The target is an amidohydrolase from Bacillota.

Target sequence: MVVYTNADFISLNEENLTYSVLVEDKGKIAYIGYNTPLCYRDAKVVDLEGKAVLPAVNDLIPVDCKDAGCAVLAVGESADFAVLDKNILKDPTASVEAVYLKGRDTSKSRFPFFHI

Starting nanobody, numbered sequentially along the chain: QVQLVESGGGLVQPGGSLRLSCAASGFTFSPIAEGWFRQDPGKEREFVAALIFNGRFTAYADSVKGRFTISRDNAKNTLYLQMNNPKPEDTAVYYCARLFLSIRGGRGYQELYWGQGTQVTVSS

Modelled complex:
């Protein structure tokens, strides 16, 4: 169970809301909102350093993940997301810094599943 | 072979109007964002306007809000910048750009494509 904070979480939900906290549990999004609920106060915290988060995107190149039009940050969805160096809604030259699949950072680790 | 081609630049009087076009060809996928940037000689490239997530979001630099409008014609695969009430400080080379994000083998990739640029000169 991991709490991700200090980022713009661009949900791409129907309301186009941007949140500030995302909680992952067992590879799925357990919470997304503006403040960490008390029931997660003892969870590991990952500070995303003022960056931005998008749902995983796959419509540009065939990949094993969902189409970009289906990707959303919502409770119950897989914790598959990209971390950008800045908010793409303010600067479209944003770069991908990390990719998480089921809450695991796969872009910087040679063996992402080694910590089971 | 992918290509972005800007056109419609030129000389315009203050308070007039000009429309820039960016024709895209050879792309097999839709960009996550597409937009306009501008650059004066010796300066860094400056953001002007963008459509993001197929136009779900529209962003403008503060310096152009209310004067410039970005739009797209999907049938022609062409991006537009309508420049109303241009000012001498809008004089620059205008570039269109496309941003693609993808995931392959658990890694994120970014590709950013630029056009050749089109000169806009607003007479003083």
């Amino acid at each position: 169970m991991v709490v991700y904070t200090n980022a713009d979480f661009i949900s791409l939900n129907e309301e186009n809301l941007t949140y500030s906290v995302l909680v992952e549990d067992k590879g799925k999004i357990a919470y997304i909102g503006y403040n960490t609920p008390l029931c997660y106060r003892d969870a590991k915290v990952v500070d995303l350093e003022g960056k931005a988060v998008l749902p995983a995107v796959n419509d540009l190149i065939p990949v094993d993940c969902k189409d970009a039009g289906c990707a959303v940050l919502a409770v119950g969805e897989s914790a598959d997301f990209a971390v950008l160096d800045k908010n793409i809604l303010k600067d479209p030259t944003a770069s991908v810094e990390a990719v998480y699949l089921k809450g695991r950072d796969t872009s910087k680790s040679r063996f992402p599943f080694f910590h089971i | 072979q992918v290509q972005l081609v800007e056109s419609g630049g030129g000389l315009v009087q203050p308070g007039g109007s000009l429309r820039l076009s960016c024709a895209a060809s050879g792309f097999t996928f839709s960009p996550i964002a597409e937009g306009w940037f501008r650059q004066d000689p010796g300066k860094e490239r400056e953001f002007v306007a963008a459509l993001i997530f197929n136009g779900r979001f529209t962003a403008y630099a503060d310096s152009v809000k209310g004067r410039f409008t970005i739009s797209r014609d999907n049938a022609k695969n062409t991006l537009y910048l309508q420049m109303n009430n241009p000012k001498p400080e809008d004089t620059a080379v205008y570039y269109c750009a496309r941003l693609f994000l993808s995931i392959r083998g658990g890694r994120g990739y970014q590709e950013l494509y630029w056009g050749q640029g089109t000169q806009v000169t607003v007479s003083s």

All structures and outcomes here are computed, and none has been measured.

## Design 1: Q110H

Q110H, in the binder's CDR3, makes predicted binding weaker than in the starting design. Q110 lies against target S95 and hydrogen-bonds to the backbone of target A94. Histidine keeps the S95 contact but loses the bond, perhaps because its rigid ring cannot place a donor where the flexible glutamine can. Q110 stays.

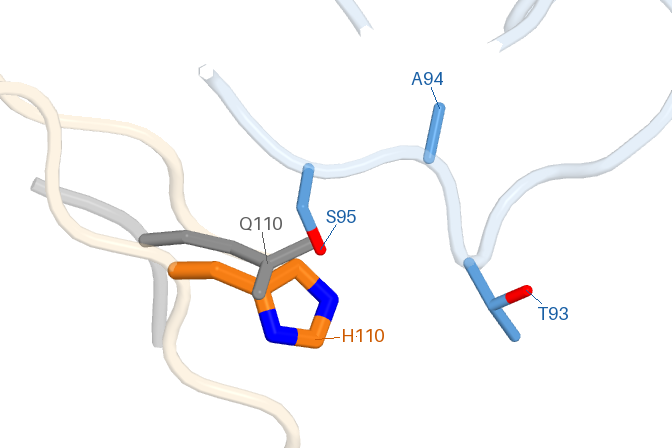
Q110H beside target T93, A94 and S95, with the old side chain in gray, the new one in orange and target residues in blue. The close-ups each come from a single predicted structure, whose polar contacts are dashed; the text counts only contacts that most of the models share.

## Design 2: F29I, R56L, F57H, Y109H

With F29I in CDR1, R56L and F57H in CDR2, and Y109H in CDR3, the binder scores far below the start. Binder F29 and Y109 have no lasting target contacts. R56, however, hydrogen-bonds to target N16 and the backbone of L12 and N13, while F57 rests on target L12, N16 and L89. Leucine's side chain cannot donate hydrogen bonds, and histidine is more polar than phenylalanine, so the CDR2 mutations are plausible causes. The mutant cannot be placed reliably on the target, which leaves this an inference.

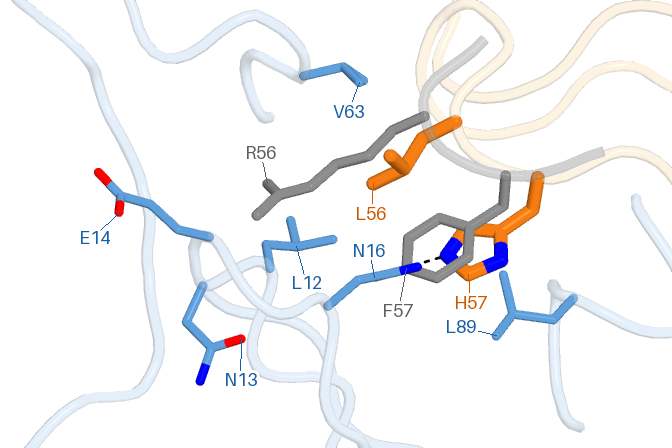
R56L and F57H near target L12, N13, N16 and L89.

## Design 3: R56L, I103Y

Pairing R56L with the CDR3 mutation I103Y gives much lower predicted affinity than the start. The arginine's donors are again removed, and a large, polar-tipped ring replaces an isoleucine that fits against target A56 and V99. Either could be harmful, and there is no trustworthy model of the complex to separate them.

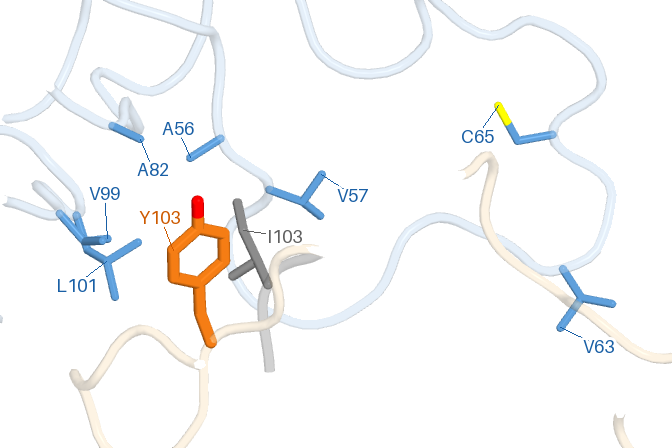
I103Y among target residues including A56, V57 and V99.

## Design 4: N54G

The single CDR2 mutation N54G makes the modelled interaction stronger. The asparagine has no persistent contact, and the glycine only grazes target V63, so direct contacts explain little. Glycine allows backbone angles that other residues disfavor, and it may help the loop carrying binder F53 and R56 settle against the target. This becomes the best design so far, and G54 is carried forward.

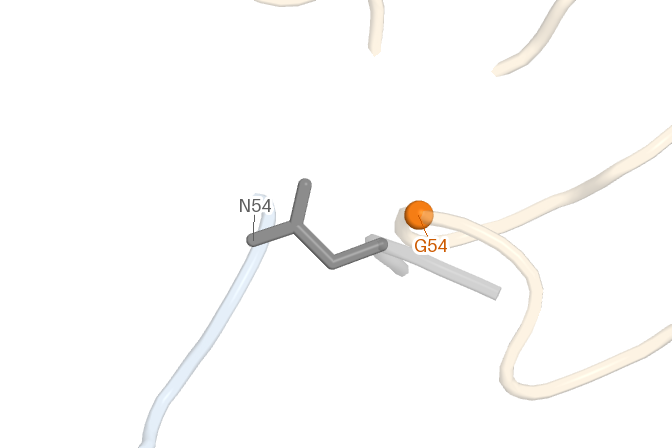
N54G, with no target residue near enough to be drawn.

## Design 5: I32V, L99I

Adding I32V in CDR1 and L99I in CDR3 has a positive predicted effect. The shorter V32 retains only a light touch on target I88. At binder position 99, moving the branch closer to the backbone shifts contact from target I88 and P92 to P92 and T93. Elsewhere, binder I103 gains contact with target A56, while binder F37 loses target P92 and binder L112 loses target T93. A better hydrophobic fit is plausible, though neither mutation can take the credit alone. Both are kept.

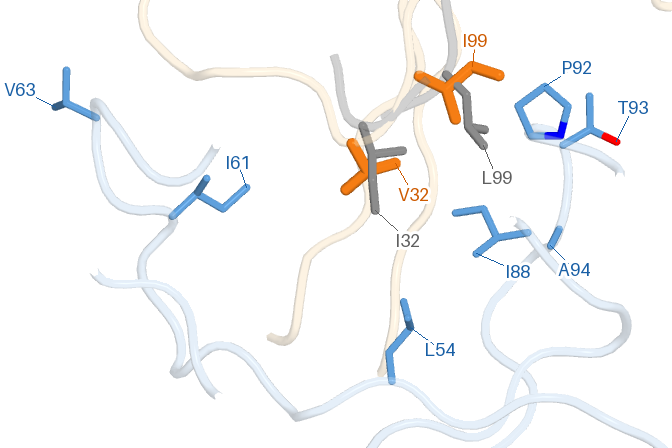
L99I and I32V with target I88, P92 and T93.

## Design 6: F53Y, I103V, G106S, G108N

Predicted binding is far weaker than in the best design so far when F53Y in CDR2 joins I103V, G106S and G108N in CDR3. Binder F53 normally sits among target L12, L54, I88 and L89, a greasy patch where a tyrosine hydroxyl might lack a partner. I103V shortens a side chain that meets target A56 and V99. The glycine replacements could strain the loop where binder G106 bonds through its backbone to target T106. No dependable pose emerges to test these ideas.

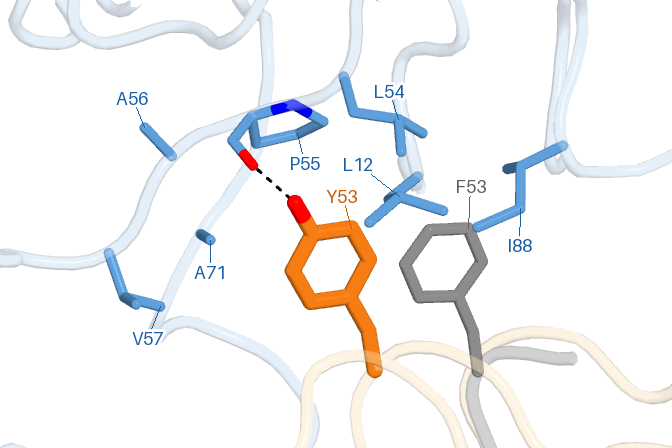
F53Y with target residues including L12, L54 and I88.

## Design 7: L101F, G105F, G106Y, G108A

The CDR3 mutations L101F, G105F, G106Y and G108A together score below the best design so far. F101 keeps the leucine's contact with target V96 and also reaches I61, L84 and I88, and A108 settles on target V96. F105 finds no steady partner, while Y106 leans on target T106 without the glycine's backbone hydrogen bond. Added contact does not ensure a gain: the lost bond or a less adaptable loop may outweigh it.

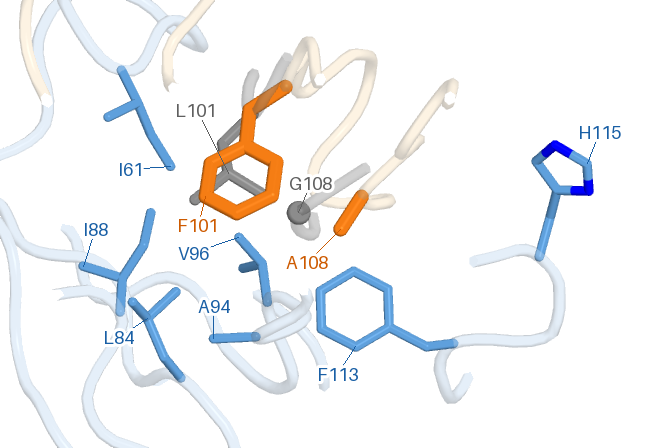
L101F and G108A near target I61, L84, I88 and V96.

## Design 8: F53L, I99F, G105P, G108R

The modelled interaction gets much weaker with F53L, I99F, G105P and G108R. Binder L53 touches target I10 and L54 but gives up L12, I88 and L89, suggesting that leucine cannot span the patch as the aromatic ring does. F99 meets the same target residues as I99, P105 only brushes target D59, and R108 has no stable contact. The bond from binder G106 to target T106 also disappears, so the cost may lie in either CDR2 or CDR3.

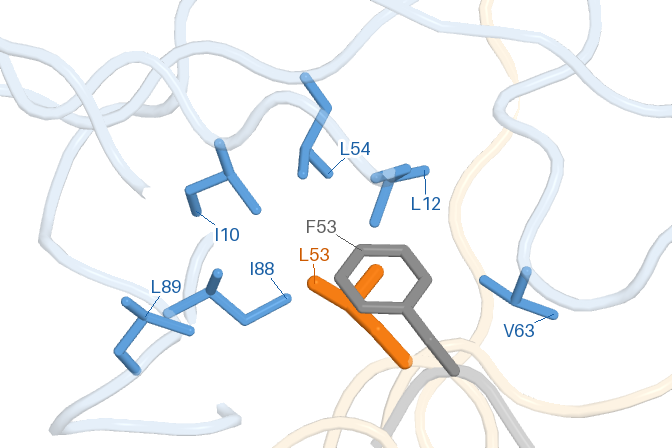
F53L beside target I10, L12, L54, I88 and L89.

## Design 9: I52V, R56S

I52V and R56S, both in CDR2, have a strongly negative predicted effect. Serine is too short to reproduce the arginine's hydrogen bonds to target L12, N13 and N16, and it only just reaches N16. V52 holds target I88 but loses L89. In CDR3, binder I99 loses target T93 and binder L101 loses target V96. The missing polar network is a likely cause, though the mutations are not separated here.

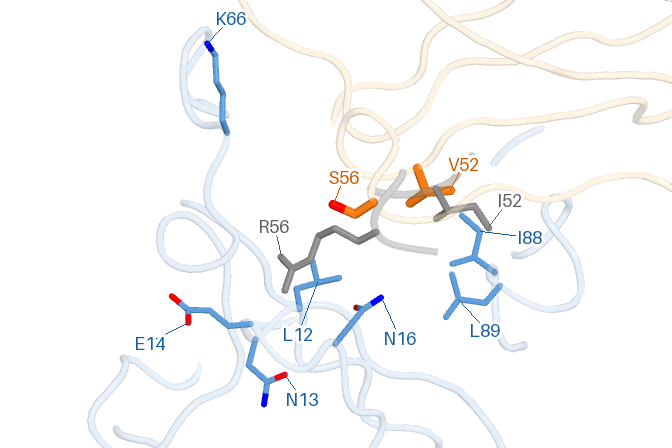
R56S and I52V with target L12, N13, N16, I88 and L89.

## Design 10: I52V, R107Q

Combined with R107Q in CDR3, I52V leaves predicted affinity about the same. This time V52 keeps both target I88 and L89. Binder position 107 stays peripheral, skimming target V99 before and V99, T106 and S107 afterward. Valine thus seems tolerated at 52, which points to R56S as the main problem in design 9. The best design so far is unchanged.

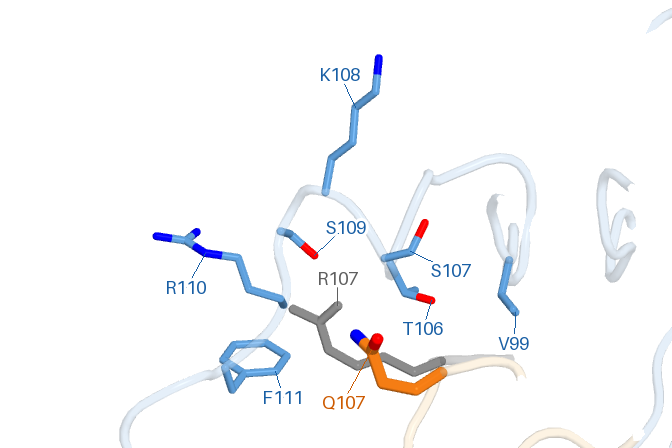
R107Q near target V99, T106 and S107.

## Design 11: S30P

S30P in CDR1 scores about level with the best design so far. The serine makes only glancing contact with target I61 and V63, and the proline makes none that persists. This side chain appears to contribute little, and the mutation is not kept.

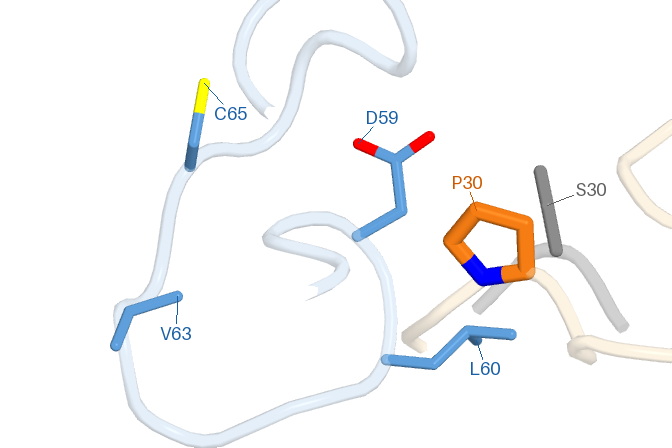
S30P with target D59, L60, V63 and C65.

## Design 12: I99L, Q110R

Predicted affinity is much lower after I99L and Q110R in CDR3. Leucine returns position 99 to target I88 and P92, away from T93. Q110 bonds to the backbone of target T93 and A94, whereas arginine keeps the T93 bond and exchanges A94 for S95. CDR2 adjusts too: F53 loses target L89, while R56 gains a bond to the backbone of target C65 and F57 reaches target I10. These mixed changes do not clearly explain so large a drop.

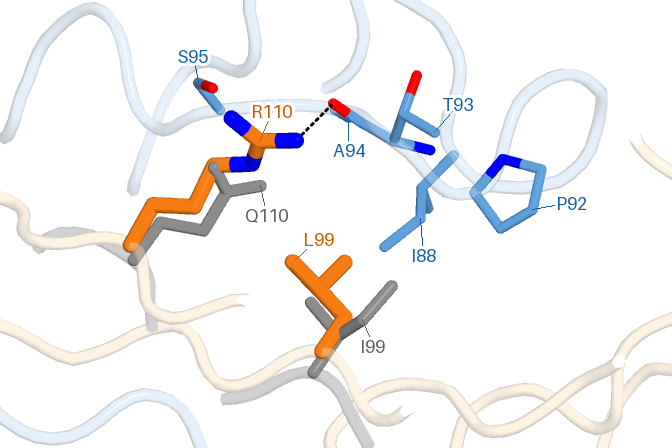
Q110R and I99L beside target I88, P92, T93, A94 and S95.

## Design 13: A50M

The framework mutation A50M alone makes predicted binding far weaker. Both side chains contact target P92, but with methionine, binder F37 and I99 lose target T93 and binder I52 loses target I88. The longer side chain probably acts as a wedge, holding its neighbors off the surface. A small residue can be valuable because it lets the surrounding residues come close.

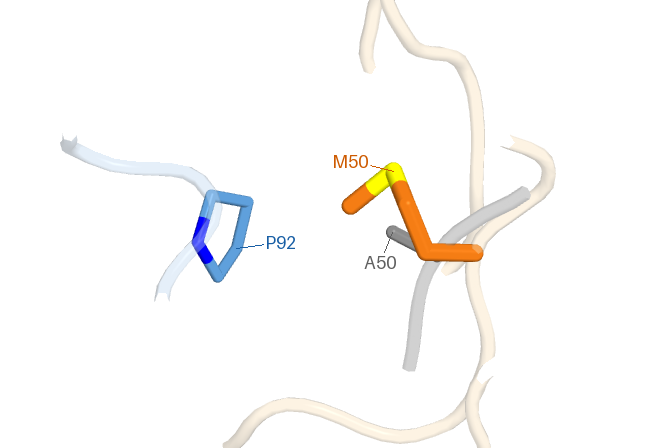
A50M next to target P92.

## Design 14: F29S, I52V, Q110K, L112I

With F29S, I52V, Q110K and L112I, the binder scores above the best design so far. Positions 29 and 112 have no steady target contact before or after, and V52 preserves contact with target I88 and L89. K110 keeps the bond to the backbone of target T93 and bonds to S95 in place of A94. Binder F53 also gains target P62, and F57 gains target L12.

Lysine's flexible donor seems to suit this polar edge, but arginine makes similar bonds in design 12, so those bonds alone do not explain the gain. All four mutations are carried forward as a group.

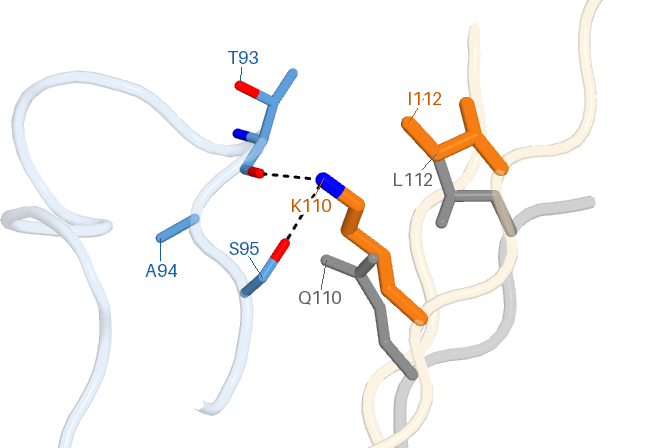
Q110K and L112I with target T93, A94 and S95.

## Design 15: F53T, G54L, I103R, G106Y

The predicted effect of F53T, G54L, I103R and G106Y is strongly negative relative to design 14. R103 forms a salt bridge with target D59 and hydrogen bonds to the backbone of N58 and D59, and Y106 lies against target T106 and S107. However, T53 retains only target L12 from the phenylalanine's broad patch. Binder G54, which by now makes a backbone-to-backbone hydrogen bond with target V63, loses it on becoming leucine. The new polar contacts apparently cannot repay the losses in CDR2.

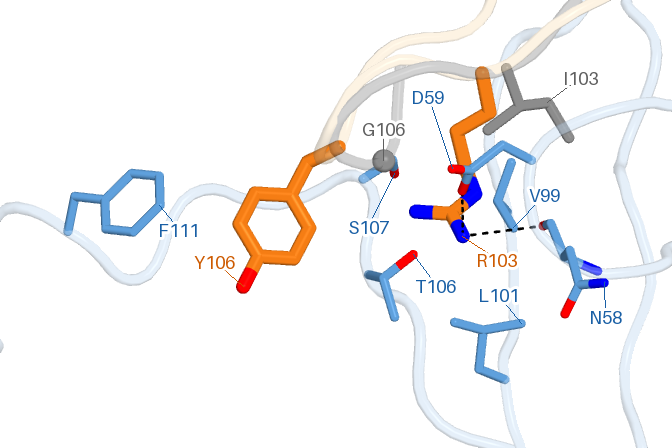
I103R and G106Y near target N58, D59, V99, T106 and S107.

## Design 16: A33V, A50V, L101Y, I112V

A33V in CDR1, together with A50V, L101Y and I112V, makes the modelled interaction weaker. V33 gains firmer contact with target P92 and reaches I88, V50 stays on target P92, and V112 remains unengaged. Y101 keeps target I61 and V96, adds I88 and A94, and bonds to the A94 backbone. Meanwhile, binder V32 and F53 lose target I88, and F37 loses target T93. The enlarged side chains may be displacing neighbors that already fit.

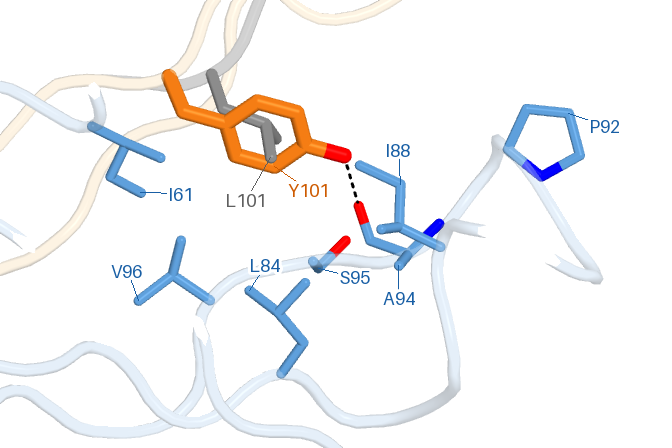
L101Y among target I61, I88, A94 and V96.

## Design 17: A50L, L101F, I103V, G106K

A50L, L101F, I103V and G106K score far below the best design so far. L50 still meets target P92, F101 spreads across a wider hydrophobic surface, and K106 bonds through its backbone to target T106. V103 keeps target V99 but loses D59 and I61. The binder also shifts position, separating F37 from target T93, V52 from target I88 and F53 from target P62. The resemblance to A50M suggests crowding at position 50, though the other mutations may contribute.

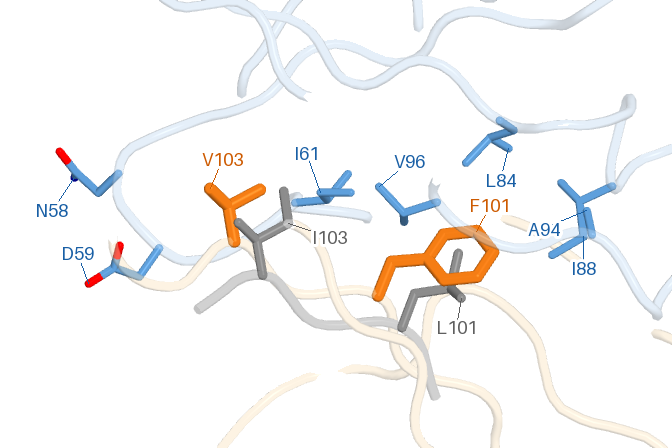
L101F and I103V with target D59, I61, L84, I88, A94 and V96.

## The overall best and what the target favors

Design 14 is the overall best, with much stronger predicted binding than the start and a confidently modelled interface. It carries F29S, I32V, I52V, N54G, L99I, Q110K and L112I.

Final sequence: QVQLVESGGGLVQPGGSLRLSCAASGFTSSPVAEGWFRQDPGKEREFVAALVFGGRFTAYADSVKGRFTISRDNAKNTLYLQMNNPKPEDTAVYYCARIFLSIRGGRGYKEIYWGQGTQVTVSS

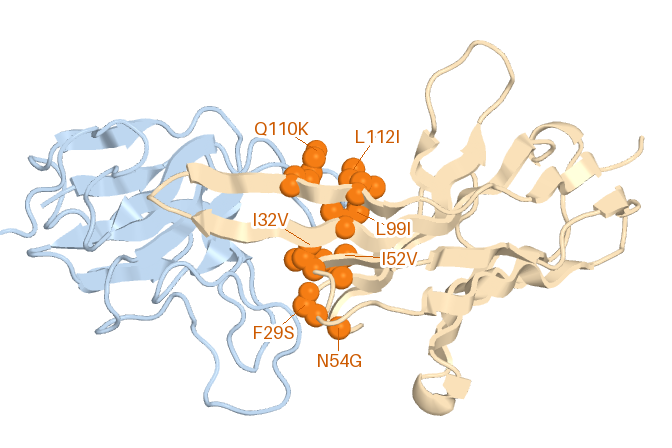
The final complex, with the target in pale blue, the binder in pale orange and side chains that differ from the start as orange spheres.

The predictions favor a closely fitted hydrophobic center. Binder F53 spans target L12, L54, P62, I88 and L89, supported by V32, V52 and F57. Binder F37, F47, A50 and I99 enclose target P92 and T93. In CDR3, medium aliphatic side chains are favored, with L101 on target I61 and V96, and I103 on target D59, I61 and V99.

Around that center, they favor well-placed hydrogen bonds: a long arginine at binder 56 for target L12, N13 and N16, and glycine at 54 for a close backbone approach to target V63. At binder 110, a flexible donor such as lysine or glutamine suits the target's T93 to S95 stretch, while histidine does less well.

The clearest thing to avoid is bulk at binder position 50. Every design that replaces F53 or R56 also scores far lower, and those that put an aromatic ring at 101, replace I103 or substitute CDR3 glycines lose ground, although all of these changes come with other mutations. Overall, the predictions favor modest adjustments that preserve the existing fit over larger side chains that gain contacts at their neighbors' expense.